Researcher: The target is the TusC homolog from Vibrio: MSKIAFVFRSHPHSTACGREGLDALLAASAYSEELQVFFLGNGVTQLISGQDTTGIYSRDYLPAFRLMELYDIENVLICQSSMQEYGLSPDDLLIQGVILPRAEIGARLSECHKVITF

The starting minibinder is: SIRAELRRVLEAIDRRLDRLERIVDRGYRGYADEVDEVGRAYRRTRAAVVDAYLDNPRRYTDRQVERAFRDLVDAVRALFRLERRVLREVRNQ

Structure prediction before any mutation:
Amino acid sequence: MSKIAFVFRSHPHSTACGREGLDALLAASAYSEELQVFFLGNGVTQLISGQDTTGIYSRDYLPAFRLMELYDIENVLICQSSMQEYGLSPDDLLIQGVILPRAEIGARLSECHKVITF
Amino acid sequence: SIRAELRRVLEAIDRRLDRLERIVDRGYRGYADEVDEVGRAYRRTRAAVVDAYLDNPRRYTDRQVERAFRDLVDAVRALFRLERRVLREVRNQ
């Protein structure tokens, strides 16, 4: 049970925090630990497309979140209630993840022995 | 920078593939065809991403870059799946 949760709660205006969290996540993935990535609260807005007709986020930002998929990070969990608060649907998101009710997010967090928030 | 992180990620995956290839050569040759297949797919898609994102970005649309990343992700997932199977077998020996 060596799960580590990386929780992204910050607004897009705090992209430095989101970038710092992503850097930490990528660094942690080099050590054989099971990583759980959570997007909660304002953090869900970091996953939306801000791009024009292609639906592609800025190249600097979009490739960064794609790197999670290159590091065998299979558990990306997104809070359903937070998405509803921001009026977001699954089609608005740039990456794939499992959208879960708040109660299940809480259960998954309680299974993690360490929680790092950004 | 994100470009520096991408290079670090690709180098790390390169090392994991090299290790997997050595394991197969030393005694787990039943996996040789699969490792060859995923290795080729990874190297091909890796080269496409390096070309489209790092070396010659002005030659590619955002959609083409997205496609290259998606293909690389698929190849890496297949590689990690095979790696887990091989390492499990090594552990059981």
């Amino acid at each position: 049970m060596s799960k580590i949760a990386f929780v992204f709660r910050s607004h897009p205006h705090s992209t430095a925090c989101g970038r710092e969290g992503l850097d930490a996540l990528l660094a942690a993935s080099a050590y054989s630990e099971e990583l759980q990535v959570f997007f909660l609260g304002n953090g869900v807005t970091q996953l939306i497309s801000g791009q024009d007709t292609t639906g592609i986020y800025s190249r600097d930002y979009l490739p960064a979140f794609r790197l999670m998929e290159l590091y065998d990070i299979e558990n990306v969990l997104i809070c359903q209630s937070s998405m509803q608060e921001y009026g977001l649907s699954p089609d608005d998101l740039l990456i794939q993840g499992v959208i879960l009710p708040r109660a299940e997010i809480g259960a998954r967090l309680s299974e993690c022995h360490k929680v790092i928030t950004f | 920078s994100i470009r520096a992180e991408l290079r670090r990620v690709l180098e790390a995956i390169d090392r994991r593939l090299d290790r997997l290839e050595r394991i197969v050569d030393r005694g787990y040759r039943g996996y040789a065809d699969e490792v060859d297949e995923v290795g080729r797919a990874y190297r091909r898609t890796r080269a496409a991403v390096v070309d489209a994102y790092l070396d010659n970005p002005r030659r590619y649309t955002d959609r083409q870059v997205e496609r290259a990343f998606r293909d690389l992700v698929d190849a890496v997932r297949a590689l990690f799946r095979l790696e887990r199977r091989v390492l499990r077998e090594v552990r059981n020996q």

Modeller: Every structure and every effect on binding here is a computed prediction, not a measurement.

Researcher: Is predicted binding diminished in the binder's V9I variant?

Modeller: Yes, diminished. V9, on the first helix, packs against target L67, L70 and Y71. Isoleucine adds just a methyl group, yet the variant has no reliable placement on the target, so contacts cannot explain the loss. The starting design stays.

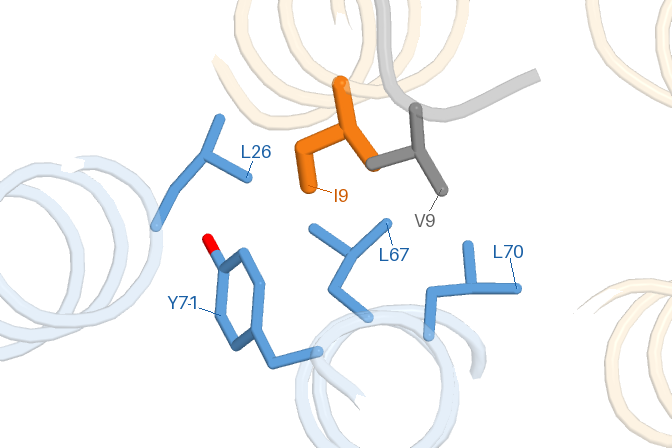
V9I near target L67, L70 and Y71, with the old side chain gray, the new one orange and target residues blue. Only one of the repeated predictions is pictured each time, with dashes for its possible hydrogen bonds; the text counts only contacts that most of the models share.

Researcher: Predict the consequence of E66D for target engagement.

Modeller: Probably stronger engagement, so this becomes the running best. On the binder's third helix, D66 keeps the glutamate's salt bridge to target R66 and adds packing on target L62. The shorter acid may seat the helix more snugly: binder R70 now touches target R66 and the backbone of binder Y60 hydrogen-bonds to target R59, though binder F80 loses target Y71.

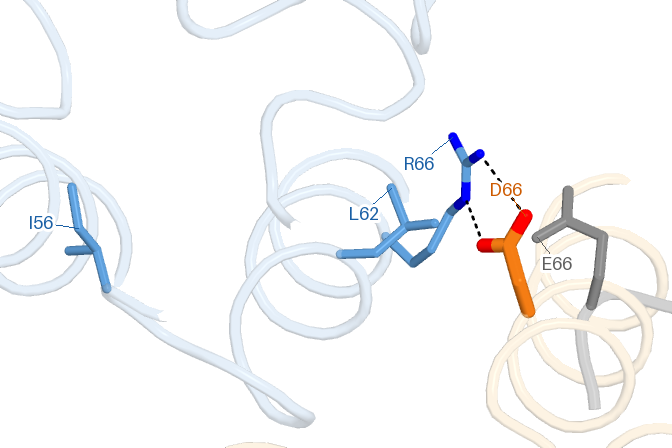
E66D beside target L62 and R66.

Researcher: How would binding shift if the binder took on Y53M?

Modeller: It would likely weaken. Y53, on the second helix, hydrogen-bonds to target D60 and rests on target P63. Methionine has neither the hydroxyl nor the ring, which may be why its complex is uncertain.

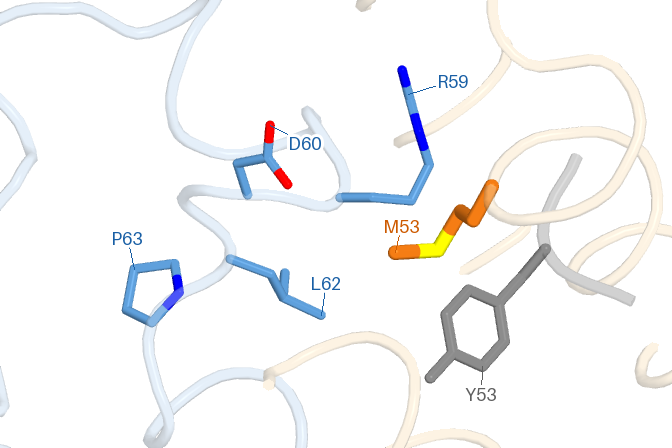
Y53M near target D60 and P63.

Researcher: Does F69L diminish binding?

Modeller: Yes, in the prediction. F69, on the third helix, lies against target P63 and R66. The leucine variant finds no dependable pose, perhaps because it covers less of that surface than a flat ring.

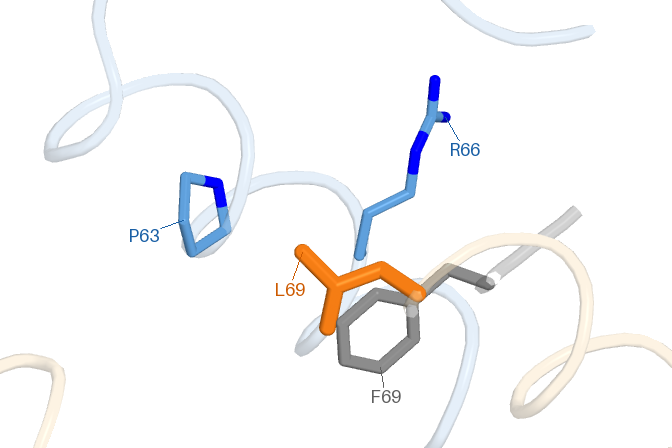
F69L beside target P63 and R66.

Researcher: What do you predict for D66N?

Modeller: Probably much weaker engagement, with no clear docking. Asparagine is about aspartate's size but neutral, so it cannot form the salt bridge to target R66. That points to the charge as essential.

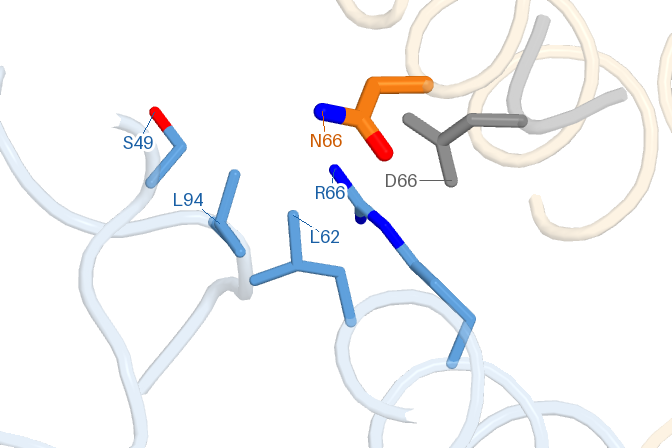
D66N near target L62 and R66.

Researcher: How would binding shift with R77K?

Modeller: It would probably not shift, so the change is not kept. R77, on the third helix, forms a salt bridge with target E69, which lysine only grazes. That pairing seems to contribute little.

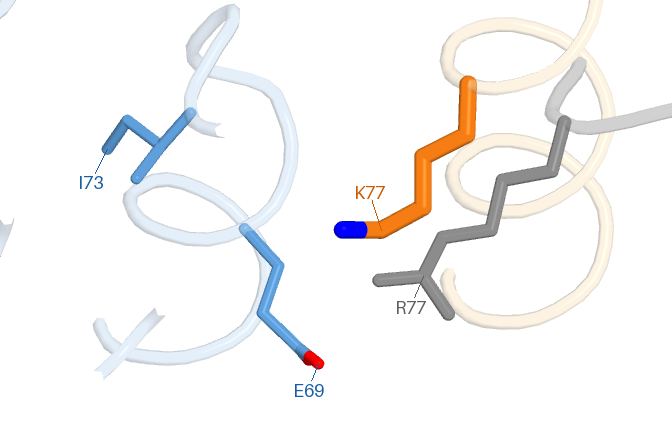
R77K near target E69 and I73.

Researcher: Is binding diminished in the L6M variant?

Modeller: Yes, it is predicted to fall sharply. L6, on the first helix, packs against target L67. Methionine is also hydrophobic, but longer and unbranched, and its complex is unresolved. Shape may matter here.

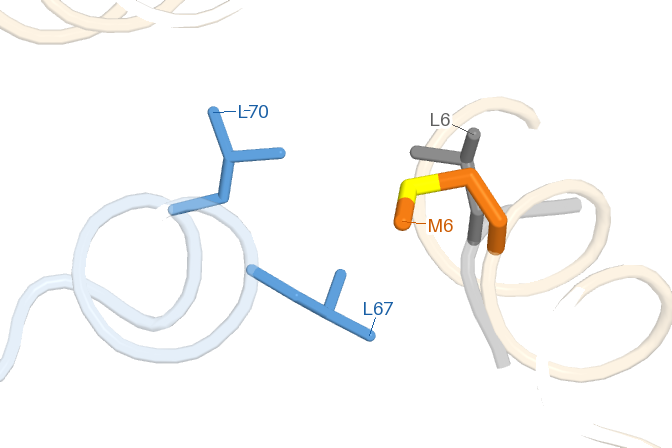
L6M near target L67 and L70, with the variant laid onto the earlier design's pose.

Researcher: Predict the consequence of R70I.

Modeller: Probably no change, and the running best stands. Binder R70, on the third helix, packs on target R66 despite their like charges. Isoleucine keeps the packing without the repulsion, which was apparently no great burden.

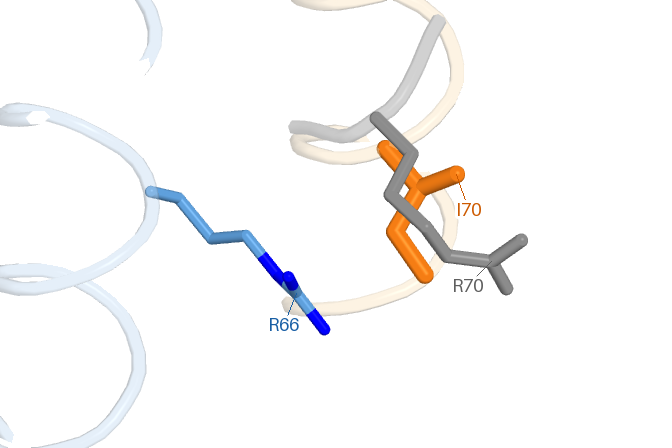
R70I beside target R66.

Researcher: How would binding shift with L6F+Y53R+F69W?

Modeller: It would likely weaken greatly, leaving no trustworthy pose. Larger rings replace the binder residues touching target L67, P63 and R66, while a positive charge replaces the tyrosine bonded to target D60. Crowding is plausible, but no single change can be blamed.

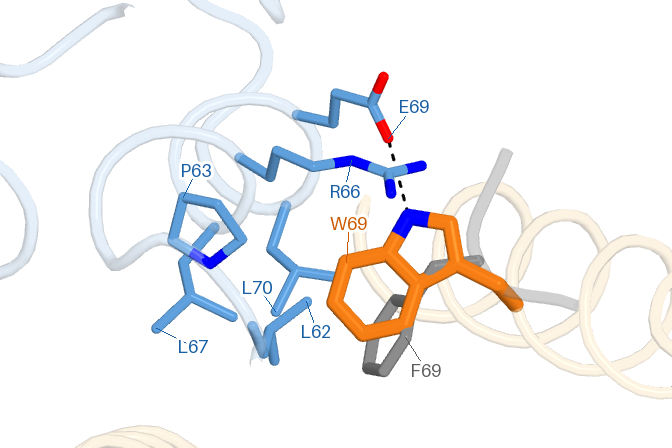
F69W among target P63, R66, L67 and L70.

Researcher: Does L6V+Q64D+F80Y diminish binding?

Modeller: No, predicted binding is about the same, and the set is not carried forward. Binder V6 still reaches target L67, and position 64 makes no lasting contact either way. On the third helix, Y80 keeps the packing on target D72 and adds a hydrogen bond to the backbone of target L70. Binder F69 also reaches that leucine. Gains and losses could be cancelling.

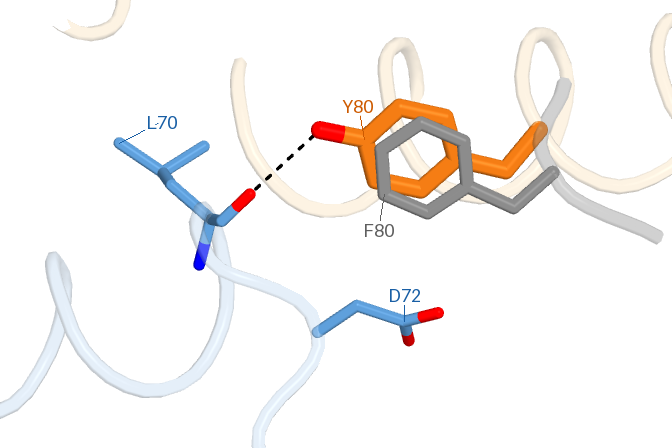
F80Y beside target L70 and D72.

Researcher: What is your prediction for I2E+D66K+L72A?

Modeller: Probably far weaker engagement, with no settled placement. Binder I2 packs on target R19 and A64, and binder L72 on target L70; both lose hydrophobic bulk. D66K sets a positive charge opposite target R66, a natural suspect given D66N, though not isolated here.

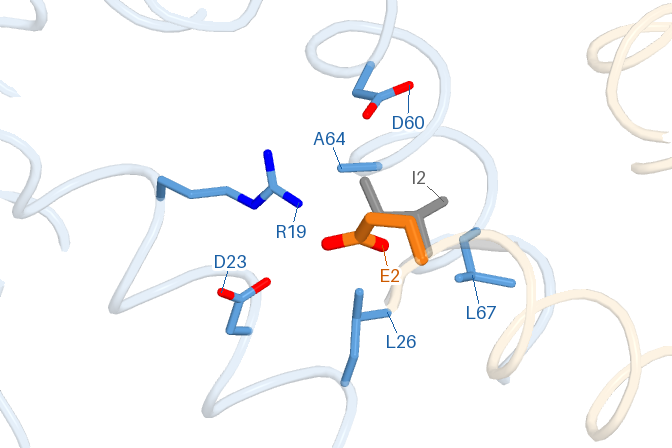
I2E near target R19, D23 and A64, with the variant laid onto the earlier design's pose.

Researcher: How would binding shift with I2W+Y53D+R77K?

Modeller: It would likely weaken, and the binder moves. Its W2 lies on target L62 instead of R19 and A64, its D53 gives up target D60 and P63 and merely brushes R59, and its K77 trades target E69 for D72. Binder V9, D66 and F69 lose packing, while V65 and F69 find new partners. R77K alone was neutral, so the other changes seem likelier causes.

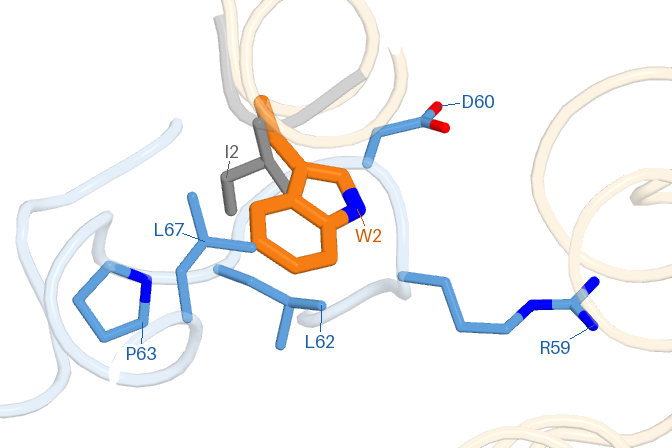
I2W near target L62 and P63, with the old binder laid onto the new pose.

Researcher: Is binding diminished with P57M+T61R+L72M?

Modeller: Yes, severely by prediction, and the docking is uncertain. In the binder's loop, P57 makes a backbone hydrogen bond to target R59, and T61 lightly touches it. Losing proline's rigidity, placing arginine near arginine, or disturbing binder L72's fit on target L70 could each hurt.

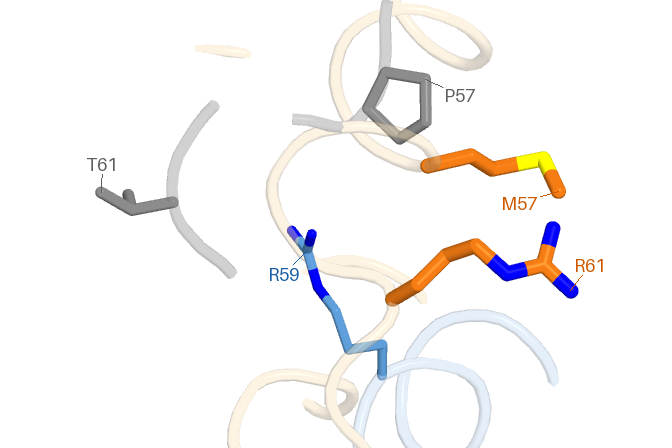
P57M and T61R near target R59, with the variant laid onto the earlier design's pose.

Researcher: Predict the consequence of L6Y.

Modeller: Probably weaker engagement, without a well-defined complex. A large ring with a polar tip replaces the leucine on target L67. Alongside the earlier variants, this suggests the site prefers a compact, branched side chain.

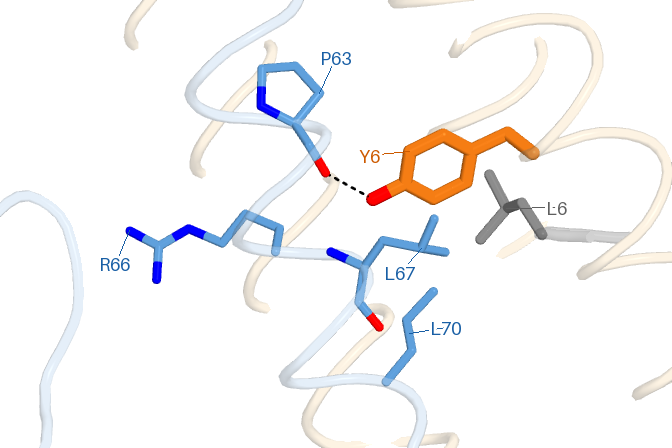
L6Y near target L67 and L70.

Researcher: How would binding shift with F80K?

Modeller: It would probably strengthen greatly, making this the running best. Phenylalanine only leans on target D72, whereas lysine forms a salt bridge with it and hydrogen-bonds to the backbone of target E69. An amine plausibly suits this acidic spot better than a ring. Elsewhere, binder S1 and I2 gain target D23, and I2 swaps target A64 for L22. Binder V9 loses target L67, and Y53 its bond to target D60.

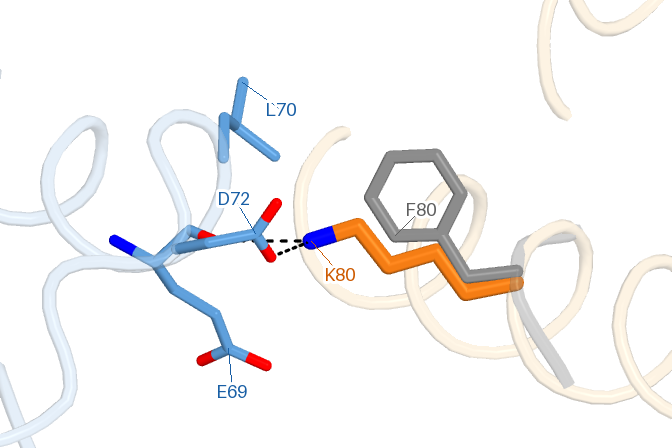
F80K beside target E69 and D72, with the old binder laid onto the new pose.

Researcher: Does R3E+V9I+T61D diminish binding?

Modeller: No, it is predicted to be enhanced, and all three enter the running best. On the first helix, E3 forms a salt bridge with target R19, where arginine had no steady partner. Binder I9 packs on target L70 and Y71 as valine did, and loop position 61 stays clear of the target. Binder D62 also sheds an unfavorable approach to target D52. The new bridge is a plausible cause but is not isolated. V9I hurt earlier, so its effect may depend on context.

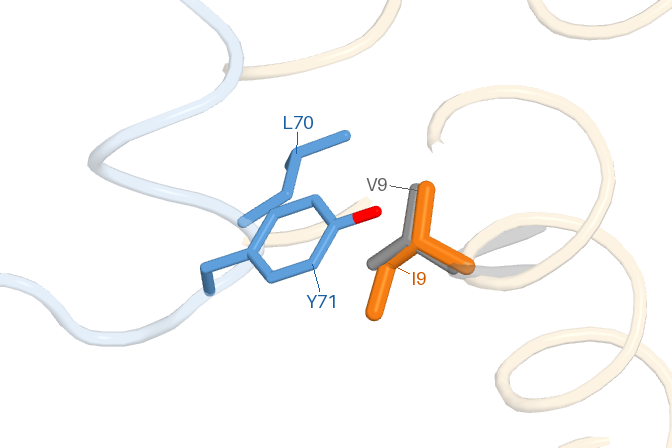
V9I beside target L70 and Y71.

Researcher: What do you predict for R63K?

Modeller: Probably no change in engagement, so it is not kept. On the third helix, arginine skims target G50 and lysine packs against it, apparently to little benefit.

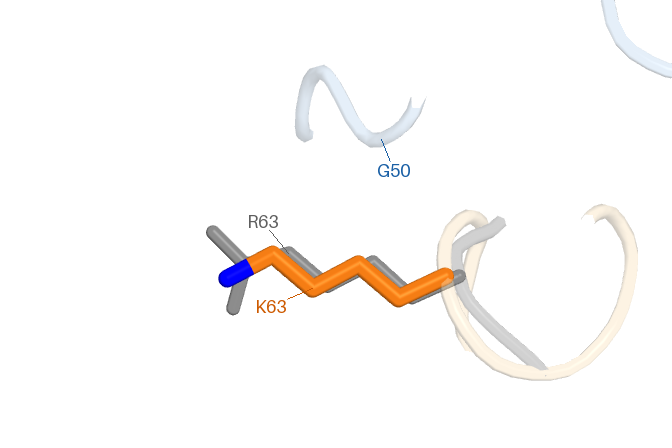
R63K beside target G50.

Researcher: Which design is best overall?

Modeller: The one carrying R3E+V9I+T61D+E66D+F80K, with a confidently modelled interface and far better predicted binding than the start: SIEAELRRILEAIDRRLDRLERIVDRGYRGYADEVDEVGRAYRRTRAAVVDAYLDNPRRYDDRQVDRAFRDLVDAVRALKRLERRVLREVRNQ

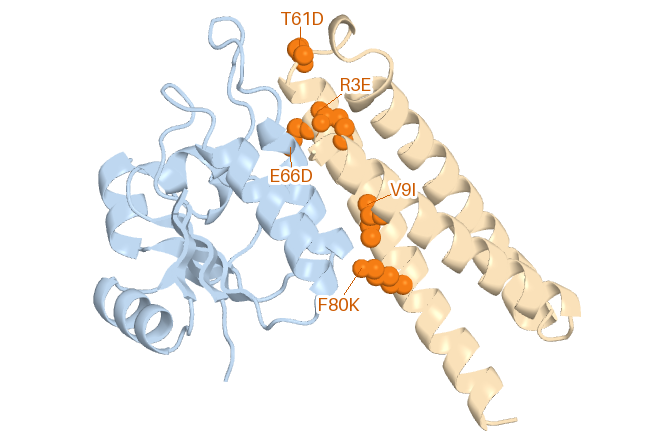
The final complex, with the target pale blue, the binder pale orange and side chains that differ from the start as orange spheres.

Researcher: What does this target want from a binder?

Modeller: The predictions favor a hydrophobic center bordered by matched charges. On the binder, that means a compact, branched residue at 6 against target L67, an aromatic F69 over target P63 to L67, and aliphatic residues at 9, 72, 73 and 76 around target L70. Binder I2 covers target R19, L22 and D23.

The clearest gains come from aspartate at binder 66, facing target R66, and lysine at binder 80, facing target D72. Glutamate at binder 3, facing target R19, has less direct support. Binder 63, 70 and 77 tolerate the swaps tried.

The predictions argue against removing the negative charge at binder 66, putting long or aromatic side chains at 6, or replacing F69 with leucine. Replacing Y53 also fares poorly, although it lies outside the final interface.